The target is ribonuclease VapC from Alphaproteobacteria.

Target sequence: MIVDASVALQWLVQEDGSDAALALLDEGPLTAPDLIFPEVANGLWKKVQRGELQRLPDTLGRLGSILDRIEPTAPCLERATAIAVELRHSAYDCFYLALAEVMDDVVVTSDRKLLRRCADTAFAARLRTLGATA

Starting binder: MRLSRRSRRRRRKARRIERYIILAESLLREKGLSLESYEAKKYFRLMLTGPRRGFEKLRRYVRRQ

Predicted starting complex, target first:
């Protein structure tokens, strides 16, 4: 499965009530594009600015060790851009969709905006909501 | 080199244990707790057979500190 920054942040900050993100550690293999690192950095910076986080988590430097595969984004550039134009959605998220197509896999996410944008498209099959039960 | 189904299952289990240990070490360090304490070693041993359950017990222990 492919995981995004929304999932990684739940591992790194380890907030109460997010057992769904921990359950993914029982599954595998875990893949992400290398774009995940700047996205996680930005998400942590925002949490600090909001007073939600007092200091950076120790696990930040170990995120790459939690993942099984880290894929370069450059091979996905053309397809991610085409998806972003089609969906009228942020290209950053569309790199995850492009990677999911290449790997014949799904993206696990808690990003409600991404999930809503894809819900009525063929890309819905490439997404799995974190913690969803049928 | 292809691995048997049994070898792939063992590798997958070992990776799962390793991931929980990474998170457990970070949790202890963020609270300033020793990784070498009796309590830390107890929970690391529990993770060898039940990594998620052992981690959850460690997390509850750390929150009480």
């Amino acid at each position: 499965m492919i995981v995004d920054a929304s999932v990684a942040l739940q591992w790194l900050v380890q907030e109460d009530g997010s057992d769904a993100a921990l359950a993914l550690l029982d599954e595998g293999p875990l893949t992400a594009p290398d774009l995940i690192f700047p996205e996680v950095a930005n998400g942590l910076w925002k949490k600090v600015q909001r007073g939600e986080l007092q200091r950076l988590p120790d696990t930040l430097g170990r995120l790459g060790s939690i993942l099984d595969r880290i894929e370069p984004t450059a091979p996905c550039l053309e397809r991610a851009t085409a998806i972003a134009v089609e969906l009228r959605h942020s290209a950053y998220d569309c790199f995850y969709l492009a990677l999911a197509e290449v790997m014949d896999d799904v993206v696990v996410t808690s990003d409600r905006k991404l999930l809503r944008r894809c819900a009525d498209t063929a890309f819905a099959a490439r997404l799995r909501t974190l913690g969803a039960t049928a | 080199m292809r691995l048997s189904r049994r070898s792939r299952r063992r590798r997958r289990k070992a990776r799962r244990i390793e991931r929980y240990i990474i998170l457990a070490e970070s949790l202890l360090r963020e609270k300033g707790l020793s990784l070498e304490s009796y309590e830390a070693k107890k929970y690391f041993r529990l993770m060898l057979t039940g990594p998620r359950r052992g981690f959850e017990k460690l997390r509850r222990y750390v929150r009480r500190q």

None of these binders has been made or tested, so all structures and effects on binding are computed predictions.

## Positions 19 and 52

What happens when the binder takes R19->Q in helix 1 and R52->D in helix 3?

The mutant underperforms its parent, the starting design, in silico. Both replacements remove a positive charge, but neither design docks convincingly, so contacts cannot explain the difference.

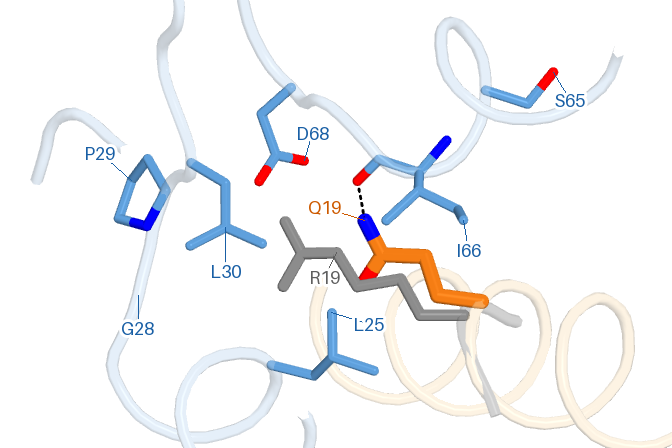
Binder R19->Q near target L25, L30, I66 and D68, with the old side chain gray, the new one orange and target residues blue. Dashes in these pictures mark polar contacts in a single prediction; the text goes by what most predictions agree on, which may be fewer bonds.

## Position 26

What does S26->G do in binder helix 1?

It is predicted to strengthen binding greatly, and this mutant becomes the parent. The binder now settles into a defined position, with G26 just grazing target loop residues D58 and T59. Glycine has no side chain, so it may let the helix lie closer to that loop.

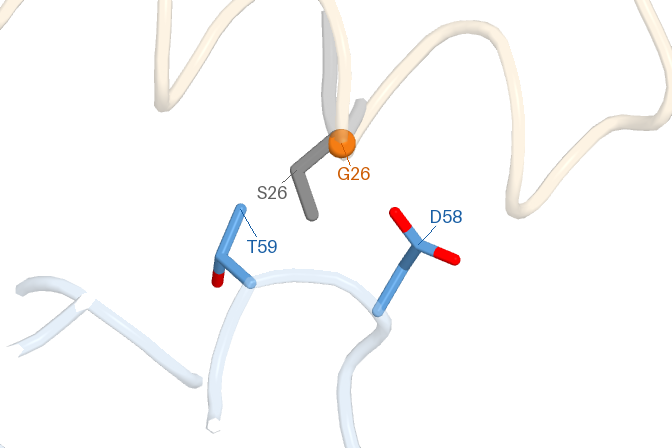
Binder S26->G beside target D58 and T59.

## Position 22

How does the binder respond to I22->Q in helix 1?

The mutant underperforms by a wide margin in silico. In the parent, I22 rests against R62, S65 and I66 on a target helix, whereas with glutamine no reliable binding position emerges. A polar amide is probably a poor substitute for isoleucine's compact, nonpolar surface here.

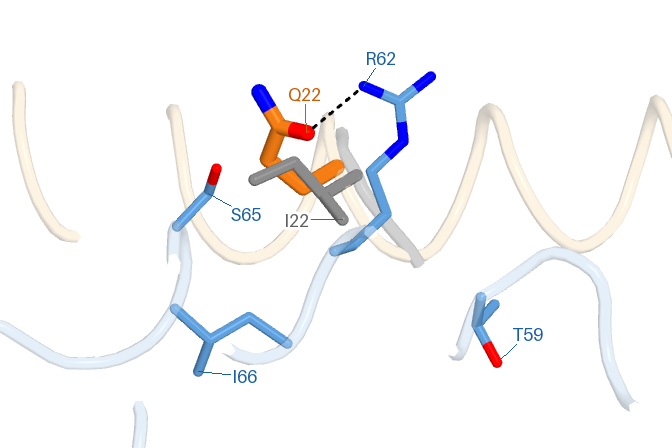
Binder I22->Q among target T59, R62, S65 and I66.

## Positions 22, 23 and 63

What comes of combining I22->L and L23->V in binder helix 1 with R63->Y in helix 3?

Predicted binding weakens sharply. Binder I22 lay against target R62, S65 and I66, and binder L23 against target W11, while binder R63 had no lasting partner. The mutant no longer docks reliably. Both helix 1 replacements stay hydrophobic, which hints that shape matters, though none of the three is isolated.

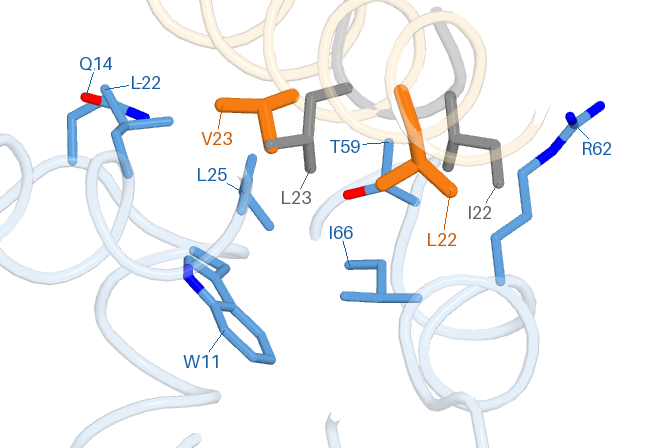
Binder I22->L and L23->V near target W11, L25, R62 and I66.

## Positions 12 and 19

How do R12->E and R19->K in binder helix 1 fare together?

The mutant outperforms the parent in silico, and both replacements are carried forward. Binder position 12 stays clear of the target. Binder K19 keeps arginine's salt bridge to target D68 and its packing on L25 and I66, but gives up the backbone hydrogen bonds and the L30 contact.

Nearby, binder R16 gains packing on target L25, and binder L23 on target I66. Other polar contacts rearrange, with binder R29 losing a salt bridge to target D58. This pairing alone cannot show which replacement helps.

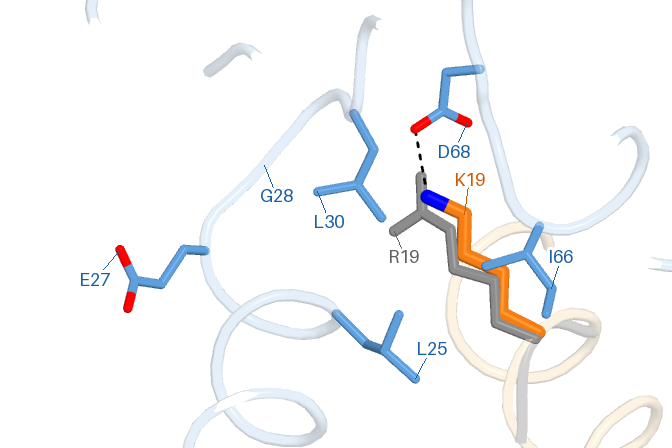
Binder R19->K near target L25, L30, I66 and D68.

## Positions 15 and 55

What follows from R15->M in binder helix 1 and F55->I in helix 3?

Together they are predicted to weaken binding severely. Binder R15 formed a salt bridge with target D68 and hydrogen bonds to the backbone of S65 and L67. Uncharged methionine only brushes D68. Binder I55 still meets target L22, as phenylalanine did, so the lost polar contacts are the likelier cause.

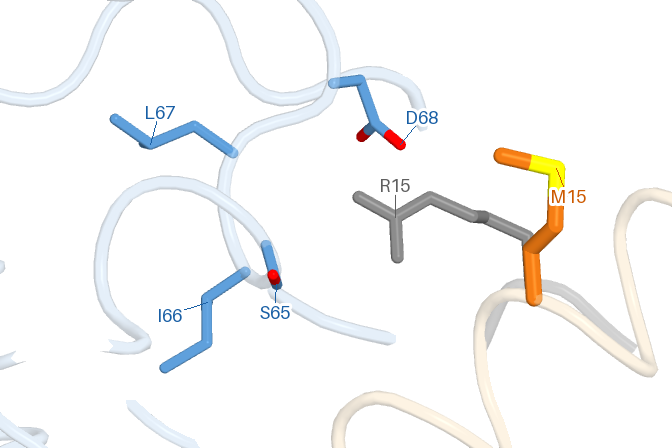
Binder R15->M beside target S65, I66, L67 and D68.

## Position 7

What is the effect of S7->G, early in binder helix 1?

Predicted binding is essentially unchanged, and the parent is retained. Neither residue makes steady contact with the target. Binder R16 loses its packing on target L25, apparently at little cost.

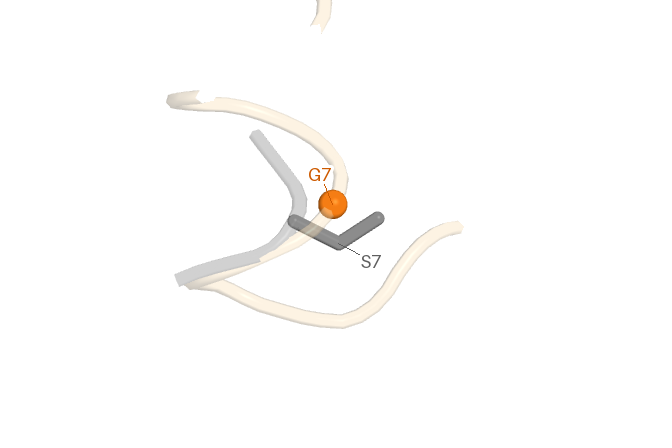
Binder S7->G, with no target residue close enough to be drawn.

## Position 19

What if binder helix 1 takes K19->R alone?

In silico, the mutant underperforms. Arginine keeps the salt bridge to target D68, regains hydrogen bonds to the backbone of L25 and I66, and reaches L30. Meanwhile, binder L23 loses target I66 and binder R16 loses target L25. Lysine is thus preferred despite making fewer contacts of its own, perhaps because its smaller tip lets neighboring residues fit better.

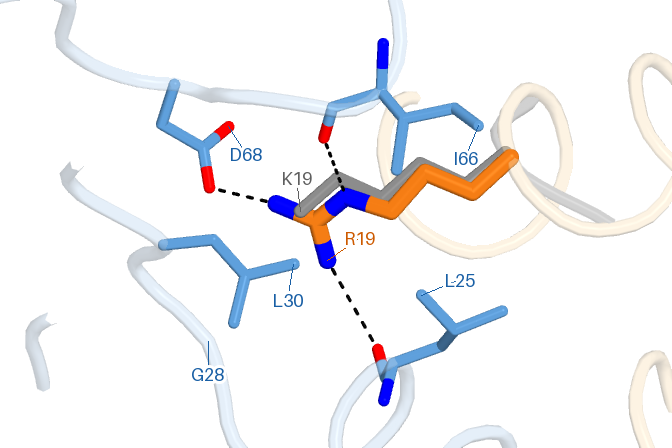
Binder K19->R near target L25, L30, I66 and D68.

## Positions 19, 20 and 55

Where do K19->I and Y20->H in helix 1, plus F55->Y in helix 3, leave the binder?

They leave it with far weaker predicted binding and no dependable docked position. Isoleucine cannot reproduce binder K19's salt bridge to target D68. Histidine is shorter than binder Y20, which lay against target L25 and D26 and hydrogen-bonded to D26 and the L22 backbone. Binder F55's nonpolar contact with target L22 is also gone. Any of the replacements could contribute.

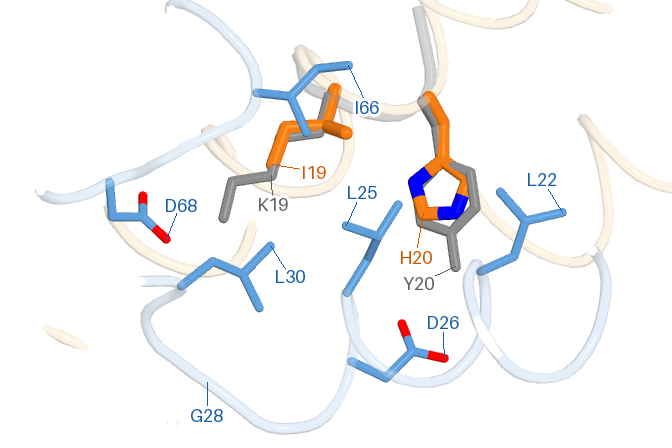
Binder K19->I and Y20->H near target L22, L25, D26, I66 and D68.

## Positions 15, 19 and 23

How does binder helix 1 handle R15->K, K19->R and L23->I?

This mutant underperforms in silico, although each replacement is conservative. Binder K15 keeps the hydrogen bonds to the backbone of target S65 and L67 but loses the D68 salt bridge. Binder I23 still touches target W11, while trading I66 for L22 and L25. Binder R19 regains its backbone hydrogen bonds, but it was already unfavorable alone, so the other replacements' effects are uncertain.

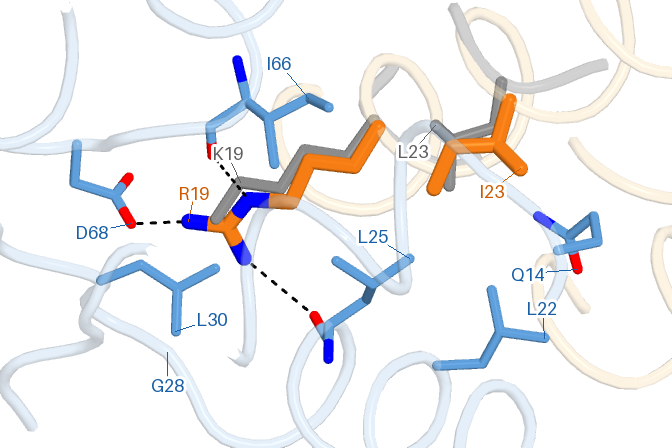
Binder K19->R and L23->I near target L22, L25, I66 and D68.

## Positions 22 and 52

What results from I22->K in binder helix 1 and R52->G in helix 3?

A large loss of binding strength is predicted, and the binder finds no reliable placement. Lysine puts a positive charge where isoleucine packed against target R62, S65 and I66, possibly repelling R62. Glycine removes the side chain that lay on target A23 and may loosen helix 3. The two effects cannot be separated.

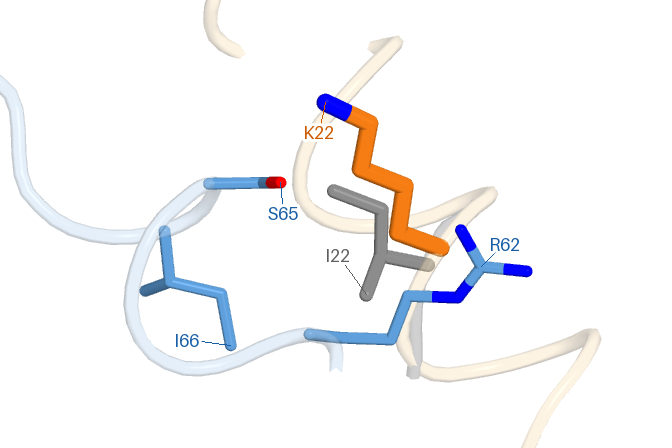
Binder I22->K facing target R62, S65 and I66.

## Positions 20, 30 and 55

How does the binder do with Y20->F and E30->V in helix 1 and F55->L in helix 3?

It underperforms badly in silico. Binder F20 still packs on target L25 and D26 but lacks the hydroxyl for hydrogen bonding. Binder E30 was hydrogen-bonded to target D58 despite their like charges, whereas V30 only skims R55 and D58. Binder L55 keeps contact with target L22. The lost hydrogen bonds offer a plausible explanation.

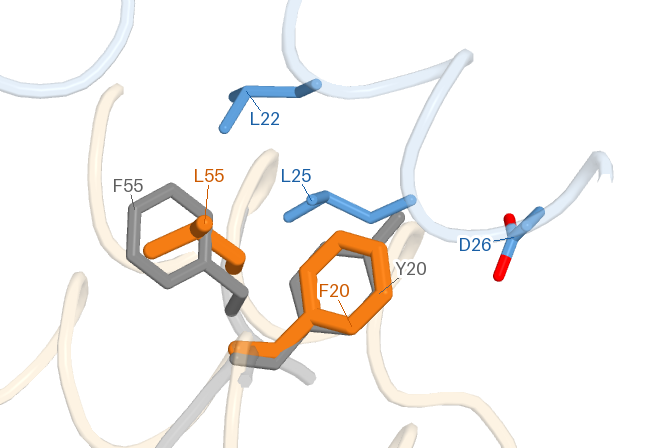
Binder Y20->F and F55->L near target L22, L25 and D26.

## Positions 52 and 55

What do R52->E and F55->Y change in binder helix 3?

The pair is predicted to weaken binding. Binder R52 rested on target A23, while E52 brings a negative charge close to target D26, which probably repels it. Binder Y55 still packs on target L22, but binder Y20 loses its hydrogen bond to that residue's backbone.

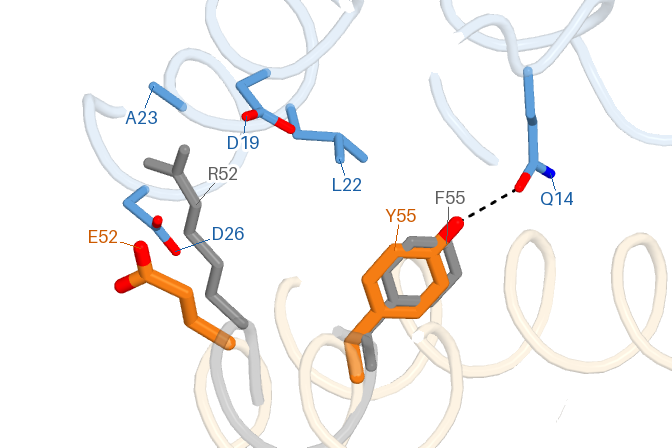
Binder R52->E and F55->Y near target D19, L22, A23 and D26.

## Positions 19, 25 and 29

What happens with K19->P, E25->I and R29->N in binder helix 1?

The mutant heavily underperforms the parent in silico. Binder P19 still touches target L25 and I66 but has no salt bridge to D68, and proline tends to distort helices. Binder I25 loses glutamate's salt bridge to target R62. Binder N29 avoids arginine's like-charge encounter with R62 but hardly reaches target D58. A new salt bridge from binder R16 to target D68 evidently does not compensate.

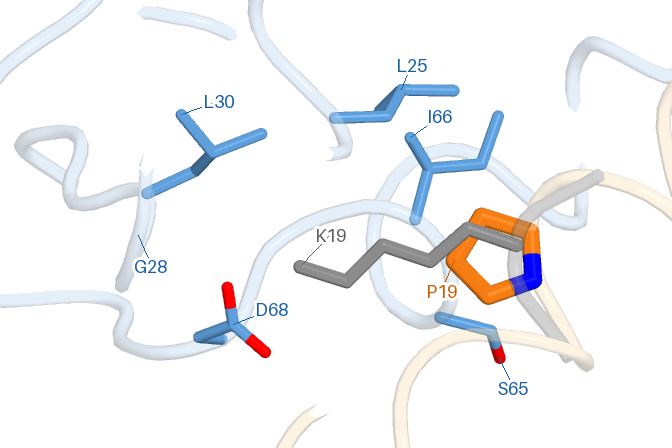
Binder K19->P near target L25, I66 and D68.

## Position 25

How does E25->P affect the binder in helix 1?

Binding is predicted to weaken substantially. The salt bridge to target R62 disappears, and binder E30 loses its hydrogen bonds to target D58, although binder R29 now pairs with D58. Both the missing charge and proline's disturbance of the helix may be responsible.

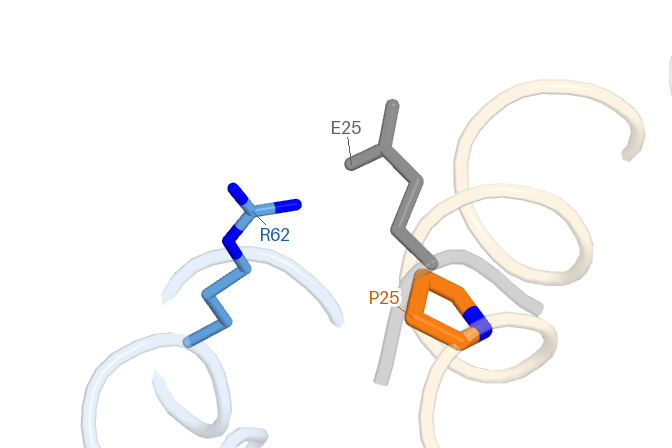
Binder E25->P beside target R62.

## Positions 21, 56 and 57

What is the result of I21->S in binder helix 1 with E56->L and K57->A in helix 3?

The mutant outperforms in silico and becomes the parent. Binder positions 21 and 57 have no steady target contact before or after. Binder E56 sat near the similarly charged target D19, whereas L56 is neutral and lightly touches target L22. Relief of that repulsion is a reasonable explanation, though no mutant tests it alone.

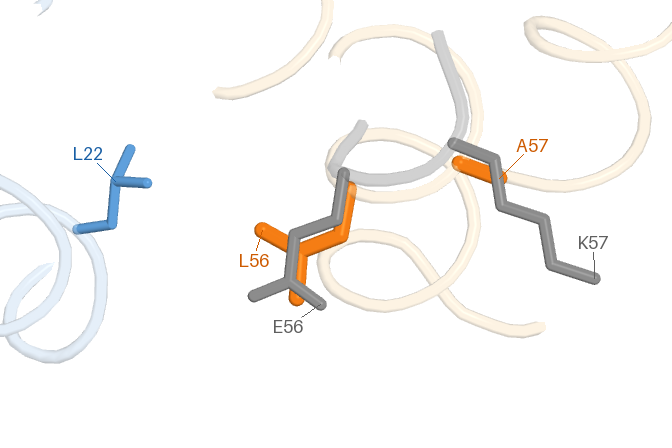
Binder E56->L and K57->A near target L22.

## Position 59

What does R59->I do in binder helix 3?

Predicted binding becomes much weaker. Arginine formed a salt bridge with target D19, while the shorter, uncharged isoleucine makes only a glancing contact with target Q14. This site appears to favor a long, positive side chain.

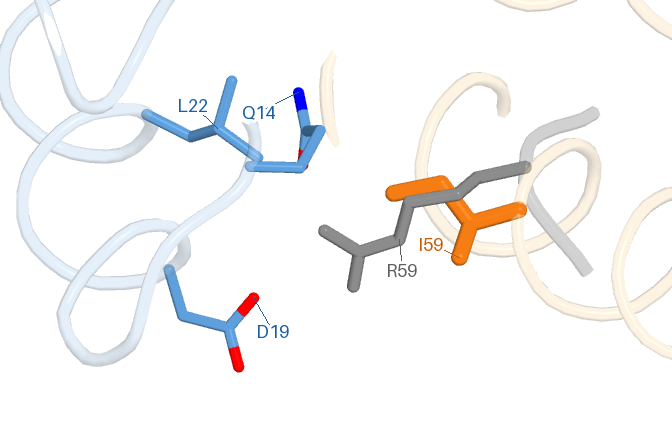
Binder R59->I near target Q14, D19 and L22.

## What this target favors

The best design carries R12->E, R19->K, I21->S, S26->G, E56->L and K57->A. It far outperforms the starting binder in silico, and its interface is modelled with confidence.

Final binder: MRLSRRSRRRREKARRIEKYSILAEGLLREKGLSLESYEAKKYFRLMLTGPRRGFLALRRYVRRQ

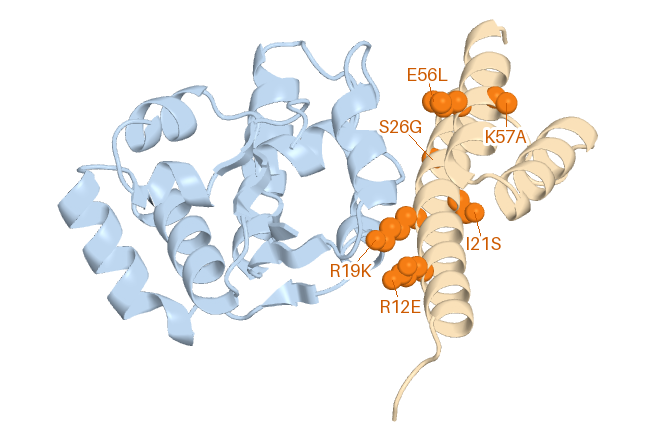
The final complex, with the target pale blue, the binder pale orange and side chains that differ from the start as orange spheres.

Along binder helix 1, the predictions favor isoleucine at 22 against target R62, S65 and I66, and glycine over serine at 26 beside the target's D58 and T59. Binder L23 supplies nonpolar packing on target W11 and I66, and binder Y20 offers both a ring and a hydroxyl to the surface around target L25 and D26. In helix 3, binder F55 covers target L22. The preferences at 20, 23 and 55 are less certain because those positions changed only in combinations.

Around this packing, the predictions favor complementary charges. Binder R15 and K19 pair with target D68, with lysine preferred to arginine at 19. Binder R16 and R52 pair with target D26, binder R59 with target D19, and binder E25 with target R62. Binder E30 adds a backbone hydrogen bond to target D58.

The models argue against polar or charged side chains at binder position 22, proline within helix 1, and loss of the salt bridges at 15, 25 or 59. They also suggest avoiding acidic residues at binder positions 52 and 56, which face the target's D26 and D19.